Interviewer: What surface does this nanobody cover on its target, an SRPBCC family protein?

Designer: A largely hydrophobic one, formed by helices, strands and neighboring loops. All structures and binding outcomes here are computed predictions, not measurements.

Interviewer: The target sequence is: MARNRRLILSSPSEVWSLLSDGHRYGEWVTGTQRILAADAHWPEVGARLEVRLGTGPLTIDDTCVVRICEPRRRLELEAKADPFGAARIAMNLIPWGENTLFVLDWHPLLGPGTRMHGFPVDYFVKLRNGMMLTKLARIAVREHGAEPAGRDAPEPPQGPSRALPG

The starting nanobody is: QVQLVESGGGLVQAGGSLRLSCAASGFTSSIELMNWFRRAPGKEREFVAAISWNGDITFYTDSVQGRFTISRDHAKNTVSLQMNSLRPEDTAVYYCAALVPLHLNYKLYWGQGTRVTVSA

Co-folded model of the target and the binder:
Amino acid sequence: MARNRRLILSSPSEVWSLLSDGHRYGEWVTGTQRILAADAHWPEVGARLEVRLGTGPLTIDDTCVVRICEPRRRLELEAKADPFGAARIAMNLIPWGENTLFVLDWHPLLGPGTRMHGFPVDYFVKLRNGMMLTKLARIAVREHGAEPAGRDAPEPPQGPSRALPG
Amino acid sequence: QVQLVESGGGLVQAGGSLRLSCAASGFTSSIELMNWFRRAPGKEREFVAAISWNGDITFYTDSVQGRFTISRDHAKNTVSLQMNSLRPEDTAVYYCAALVPLHLNYKLYWGQGTRVTVSA
């Protein structure tokens, strides 16, 4: 099992808008050549996302299925990795002030007869998933994040936050 | 698709050496990690050694550390396992395996295996 945590400087609703658009997964999931299809009901339970992976002429197609959907809080996907089984991919959006602590868990569904002790899969999965979360965070902040202080937003009237006690 | 073919297994006396080889073909540009696993009679398949696809990082299970060396020939898309100081406990079918990212998942592709027998 591999776990990544990332504080994303964007709200859970704003991050969710990226996860709820199946056609946008290619923007942050490394190695995606093209999103082939996303069910119109994505990310409802049972909805499917079909993807093409690879670079150049050598590609592999795969499908993800939604197993759990709790809007703005939790999305769990199952990917079928024929012939050797499946994995559960769990994404949890935890409110952190006005921002999001994003937790990404990768759980291989291990078949009988193989011991994984000492196998360094978690190391490499954690590295790749960390880079993907960095891309996701950049997209969320660029499109939805709070504007920095000193931008050209209209100044509020003089005051409610300066004039109001607590 | 990744296809893996192992070779180099055989019968060897304890204390001897063998070199296993694994040729990879197909969708090899997306491999992250090449691996050797083994299955001893009556046991589950267990991890032995791994090498990152670019060759920079290697991993070994404790029981083979210092005796086995994993290496990669970039030009031939092959991974080798040099097995020295072999013991009867190393008797197993040895499998080559490739770890490949597949969207949000990871897949482990397996070869057919090559048999190693270490006689006392």

Numbering runs sequentially along each chain, without an antibody scheme. What does F59Y do in the binder's CDR2?

Designer: F59 rests against target P120, Y123 and F124. The mutant is a comparable predicted binder, so the parent, meaning the best design so far, stays. Tyrosine keeps the P120 and F124 contacts, and its hydroxyl brings no apparent benefit.

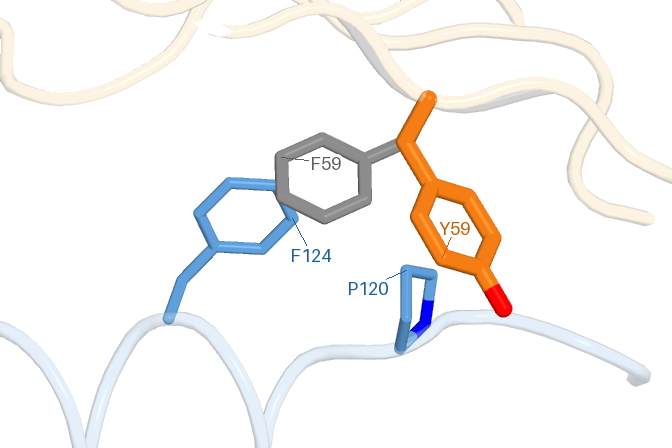
F59Y, with the old side chain gray, the new one orange, and target P120 and F124 blue. Throughout, dashed lines are the polar contacts of just the one model drawn; the text follows the consensus of the predictions, so the two can differ.

Interviewer: What about I57Q+L99P?

Designer: I57 in CDR2 touches target Y123, and L99 in CDR3 touches target V121. This is a far poorer predicted binder, with no reliable placement on the target. Proline may distort CDR3, though glutamine also replaces a hydrophobic contact residue.

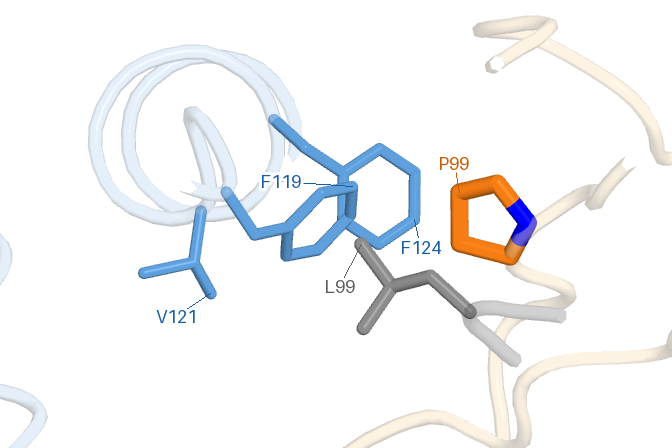
L99P with target F119, V121 and F124.

Interviewer: And P101A, in CDR3?

Designer: P101 lies against target R128. The mutation gives a better predicted binder, which becomes the parent. Alanine keeps that contact, while binder F27 gains target L53 and binder I57 gains target F124. A smaller, less constrained residue may let the loop settle.

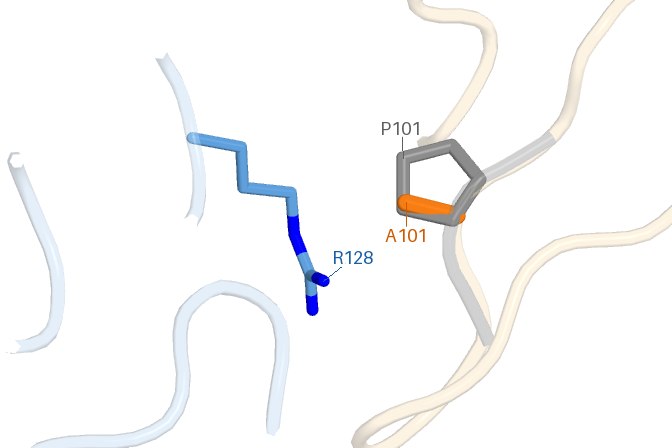
P101A beside target R128.

Interviewer: How does L108A fare?

Designer: L108, in CDR3, meets target F119. The mutant is a far poorer predicted binder. Alanine only grazes target M116, the nanobody shifts, and binder F27 loses target L53 and G54. Leucine's bulk probably helps set the whole binder's orientation.

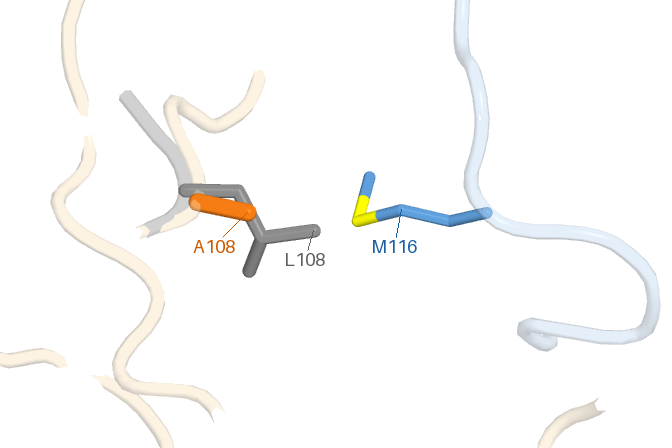
L108A near target M116.

Interviewer: What happens with L33W+N105W?

Designer: L33 in CDR1 contacts target P120 and F124. N105 in CDR3 touches target A79 and hydrogen-bonds to target W106. Together the mutations make a far poorer predicted binder, without a dependable pose. Crowding is plausible, but either tryptophan could be responsible.

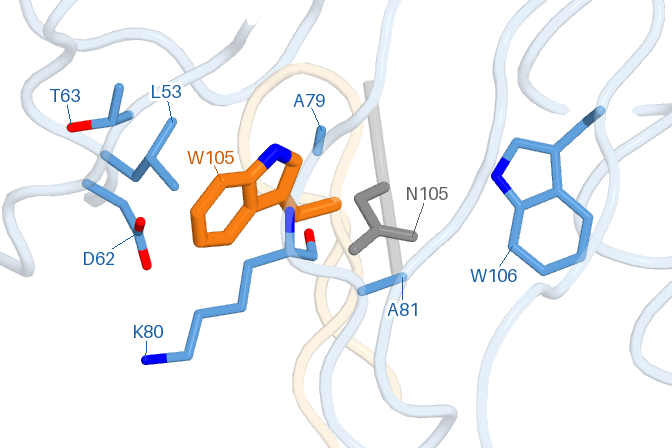
N105W with target residues including D62, A79 and W106.

Interviewer: And I57H+Y106I?

Designer: Binder I57 touches target Y123 and F124. Y106, in CDR3, lies against target W106, V125 and R128, hydrogen-bonding to R128 and N129. The result is a poorer predicted binder. Histidine finds no lasting contact, and isoleucine touches target F84 and W106 but cannot make tyrosine's hydrogen bonds. Either loss could matter.

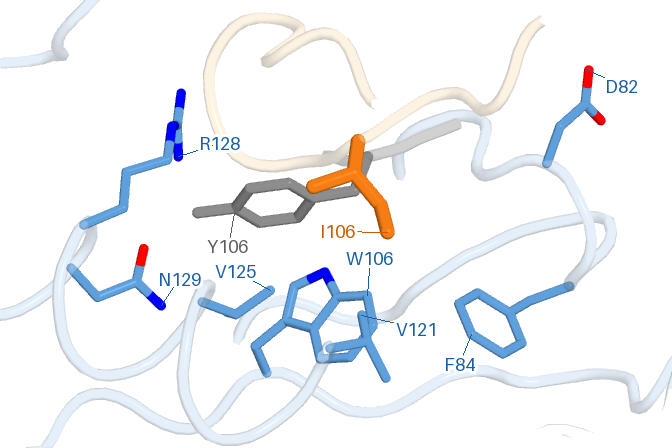
Y106I with target residues including F84, W106, R128 and N129.

Interviewer: What about V100L+H103F, both in CDR3?

Designer: V100 has no persistent target contact. H103 sits among target Y25, V29, L49, V51 and D62, its backbone hydrogen-bonding to target R128. This mutant is a better predicted binder, and both mutations carry forward. L100 still makes no lasting contact, while F103 touches target Y25, V29, L49, V51, L53 and C64. Phenylalanine probably suits this greasy pocket better than polar histidine, although V100L may contribute indirectly.

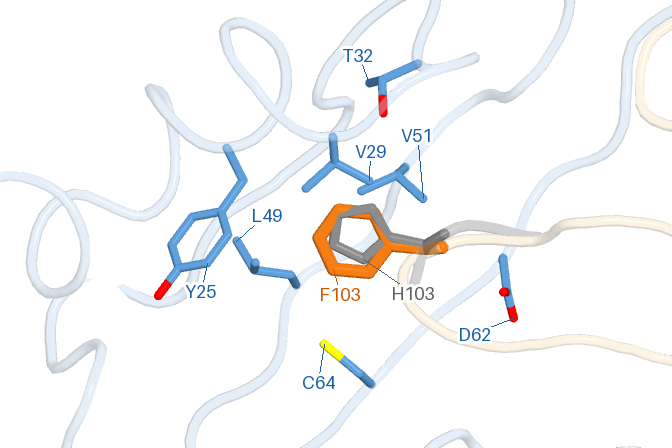
H103F amid target residues including Y25, V29, L49, V51 and C64.

Interviewer: How does S52K+F103P compare?

Designer: S52 in CDR2 touches target F124, and binder F103 occupies that pocket. The pair yields a far poorer predicted binder. Lysine still meets F124, but proline reaches only target V51 and L53. The nanobody moves, and binder I57 and F59 lose target Y123. An underfilled pocket, a constrained backbone or the added charge could each play a part.

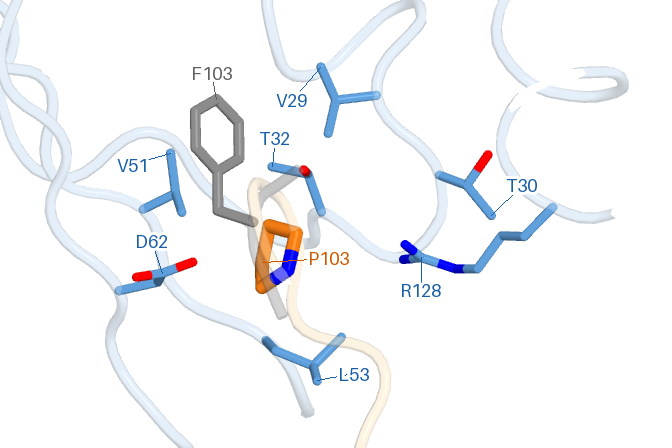
F103P with target residues including V29, V51 and L53.

Interviewer: What does L33N do?

Designer: In this parent, binder L33 touches target F124. The mutant is a better predicted binder and becomes the parent. Asparagine retains the contact. Elsewhere, the binder's framework F47 gains a backbone-to-backbone hydrogen bond with target H117, and binder L108 reaches target M116. Binder A50 picks up F124 as S52 and I57 lose it. The benefit may come from this repacking, since the residue's own contact doesn't explain it.

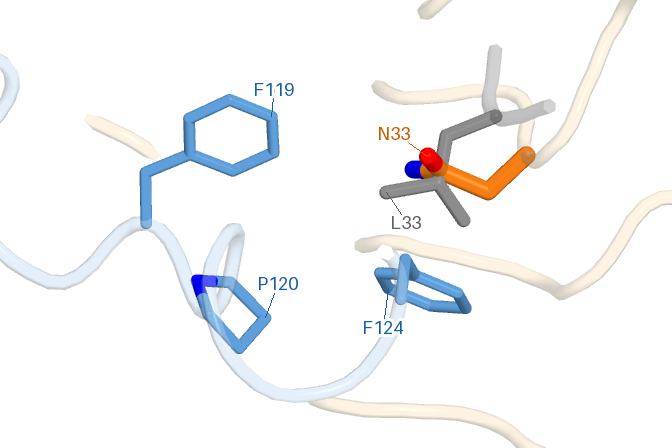
L33N beside target F119, P120 and F124.

Interviewer: And A101V?

Designer: Binder A101 rests on target R128. Valine makes a poorer predicted binder. It still touches R128, but neighboring binder L102 loses its backbone hydrogen bond to that arginine. Since alanine also outperforms proline, this position seems to have little room for a larger side chain.

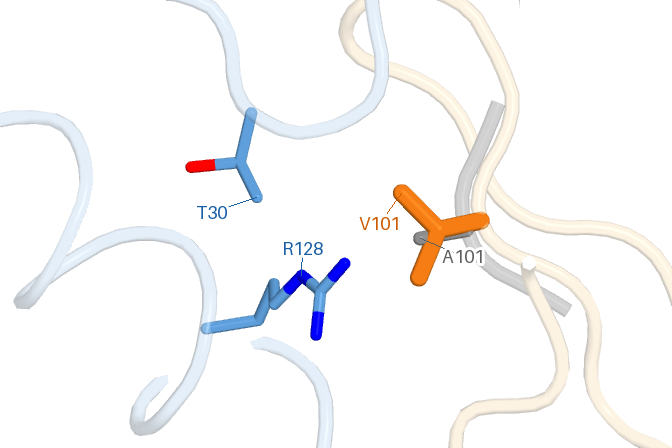
A101V with target T30 and R128.

Interviewer: What comes of S29Y+F103L?

Designer: S29 in CDR1 just brushes target T55. Binder F103 fills its pocket, now with a backbone hydrogen bond to target D62. This mutant is a poorer predicted binder. Tyrosine reaches target G54, while leucine keeps only V29 and V51 of the pocket, its backbone bonding to target R128 instead. Binder N35 and F37 also lose target F119. Leucine probably underfills the pocket, but its effect isn't isolated.

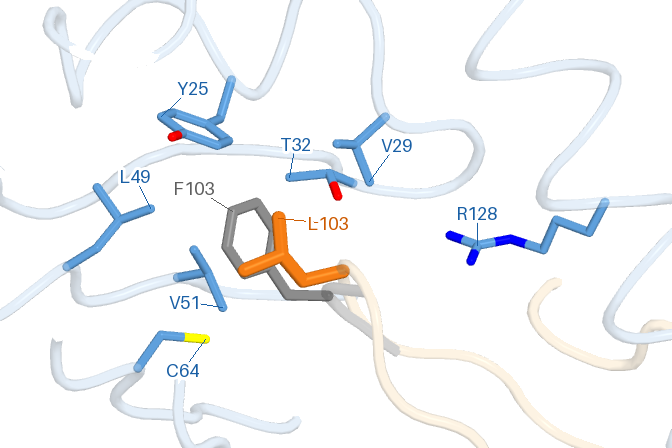
F103L with target residues including Y25, V29, V51 and R128.

Interviewer: And F103W+N105P?

Designer: Binder F103 has those same pocket contacts, and N105 touches target A79 while hydrogen-bonding to target W106. Changing both gives a far poorer predicted binder, with no trustworthy bound arrangement. Tryptophan adds bulk, while proline removes a hydrogen-bonding side chain and restricts the backbone, so CDR3 may no longer fit.

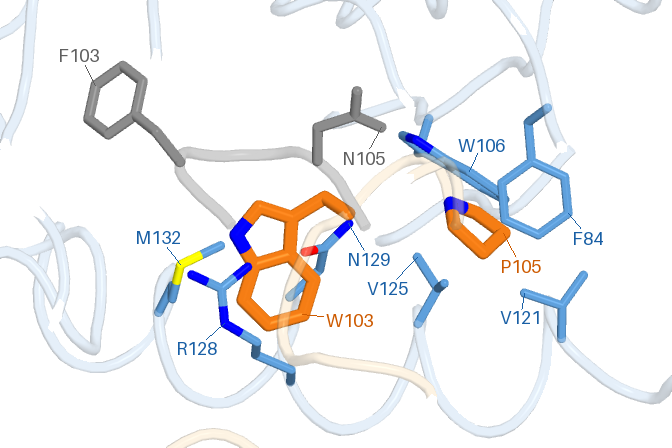
F103W+N105P laid onto the parent's pose, with target residues including F84, W106 and R128.

Interviewer: What about N33F+Y109I?

Designer: Binder N33 contacts target F124, and Y109 in CDR3 skims target I60. The mutant is about as good a predicted binder as the parent, which stays. Phenylalanine touches target F124 and L127, isoleucine has no stable contact, and binder I57 loses target Y123. Gains and losses may cancel, and position 33 apparently need not be polar.

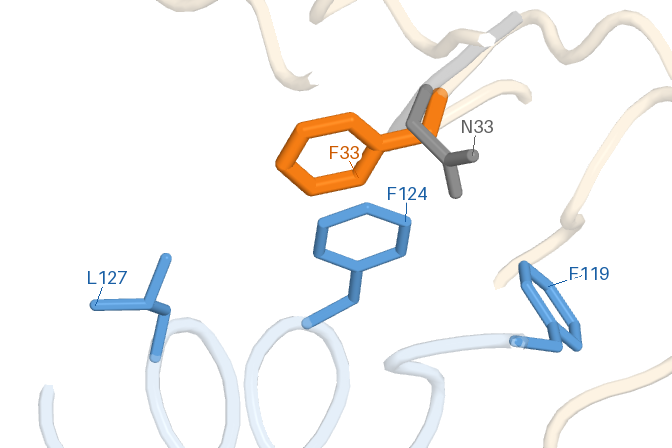
N33F with target F119, F124 and L127.

Interviewer: How does F103W fare alone?

Designer: Binder F103 lies among target Y25, V29, L49, V51, L53, D62 and C64. With tryptophan, the nanobody is a poorer predicted binder. The larger ring keeps most of those contacts, and the residue hydrogen-bonds to target T32. However, binder F27 loses target G54 and L58, and binder L102 loses its bond to target R128. The extra bulk seems to disturb its surroundings. The drop is smaller than with F103W+N105P, suggesting that proline added harm there.

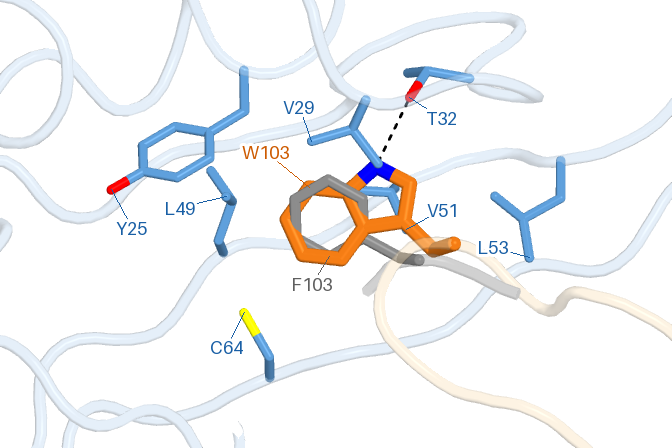
F103W amid target residues including Y25, T32, V51 and C64.

Interviewer: What happens with L104N+Y106A?

Designer: L104 in CDR3 nestles against target W28, V29, I89 and M132. Binder Y106 touches target W106, V125 and R128 and hydrogen-bonds to R128 and N129. This is a far poorer predicted binder, and its position on the target is uncertain. A polar amide in a hydrophobic patch and the loss of tyrosine's ring and hydroxyl are both plausible causes.

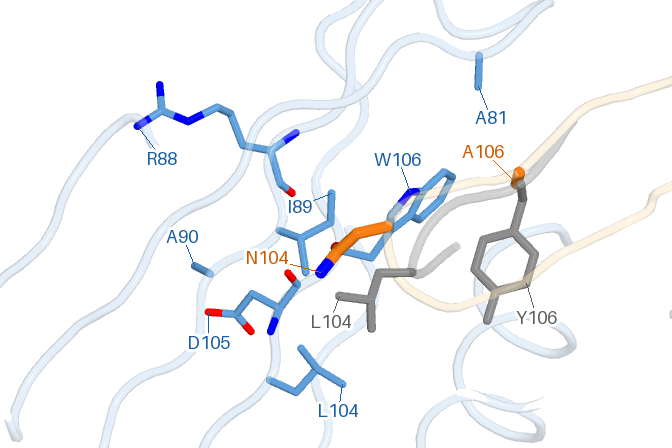
L104N+Y106A laid onto the parent's pose, with target residues including A81, I89 and W106.

Interviewer: Which design comes out best overall?

Designer: The one carrying L33N+V100L+P101A+H103F, a far better predicted binder than the start, with a confidently modelled interface. Its sequence is: QVQLVESGGGLVQAGGSLRLSCAASGFTSSIENMNWFRRAPGKEREFVAAISWNGDITFYTDSVQGRFTISRDHAKNTVSLQMNSLRPEDTAVYYCAALLALFLNYKLYWGQGTRVTVSA

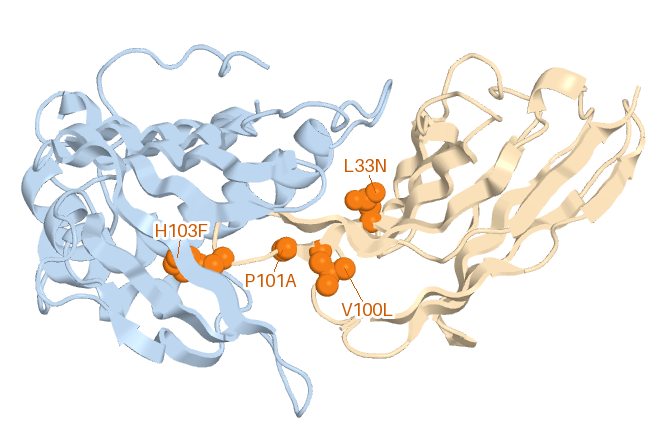
The final complex, with the target pale blue, the binder pale orange and the mutated side chains as orange spheres.

Interviewer: So what does this target want from a binder?

Designer: The predictions favor a CDR3 that fits its hydrophobic surface closely. At binder position 103, phenylalanine appears to suit the pocket best. Small alanine is preferred at 101, beside target R128, and leucine's bulk at 108, against target M116 and F119. Binder L104 supplies hydrophobic packing, and N105 and Y106 add hydrogen bonds, though the evidence for these three comes from paired mutations.

Outside CDR3, binder F27 covers target L53 and its adjoining loop, while binder F37, F47 and F59 line the target stretch from M116 to F124. Asparagine is favored over leucine at binder position 33, though phenylalanine seems tolerated.

The predictions argue against enlarging 101, trimming 108, or overfilling or underfilling the pocket at 103. They also suggest caution with proline in CDR3: every mutant introducing one, always alongside another mutation, is a far poorer predicted binder.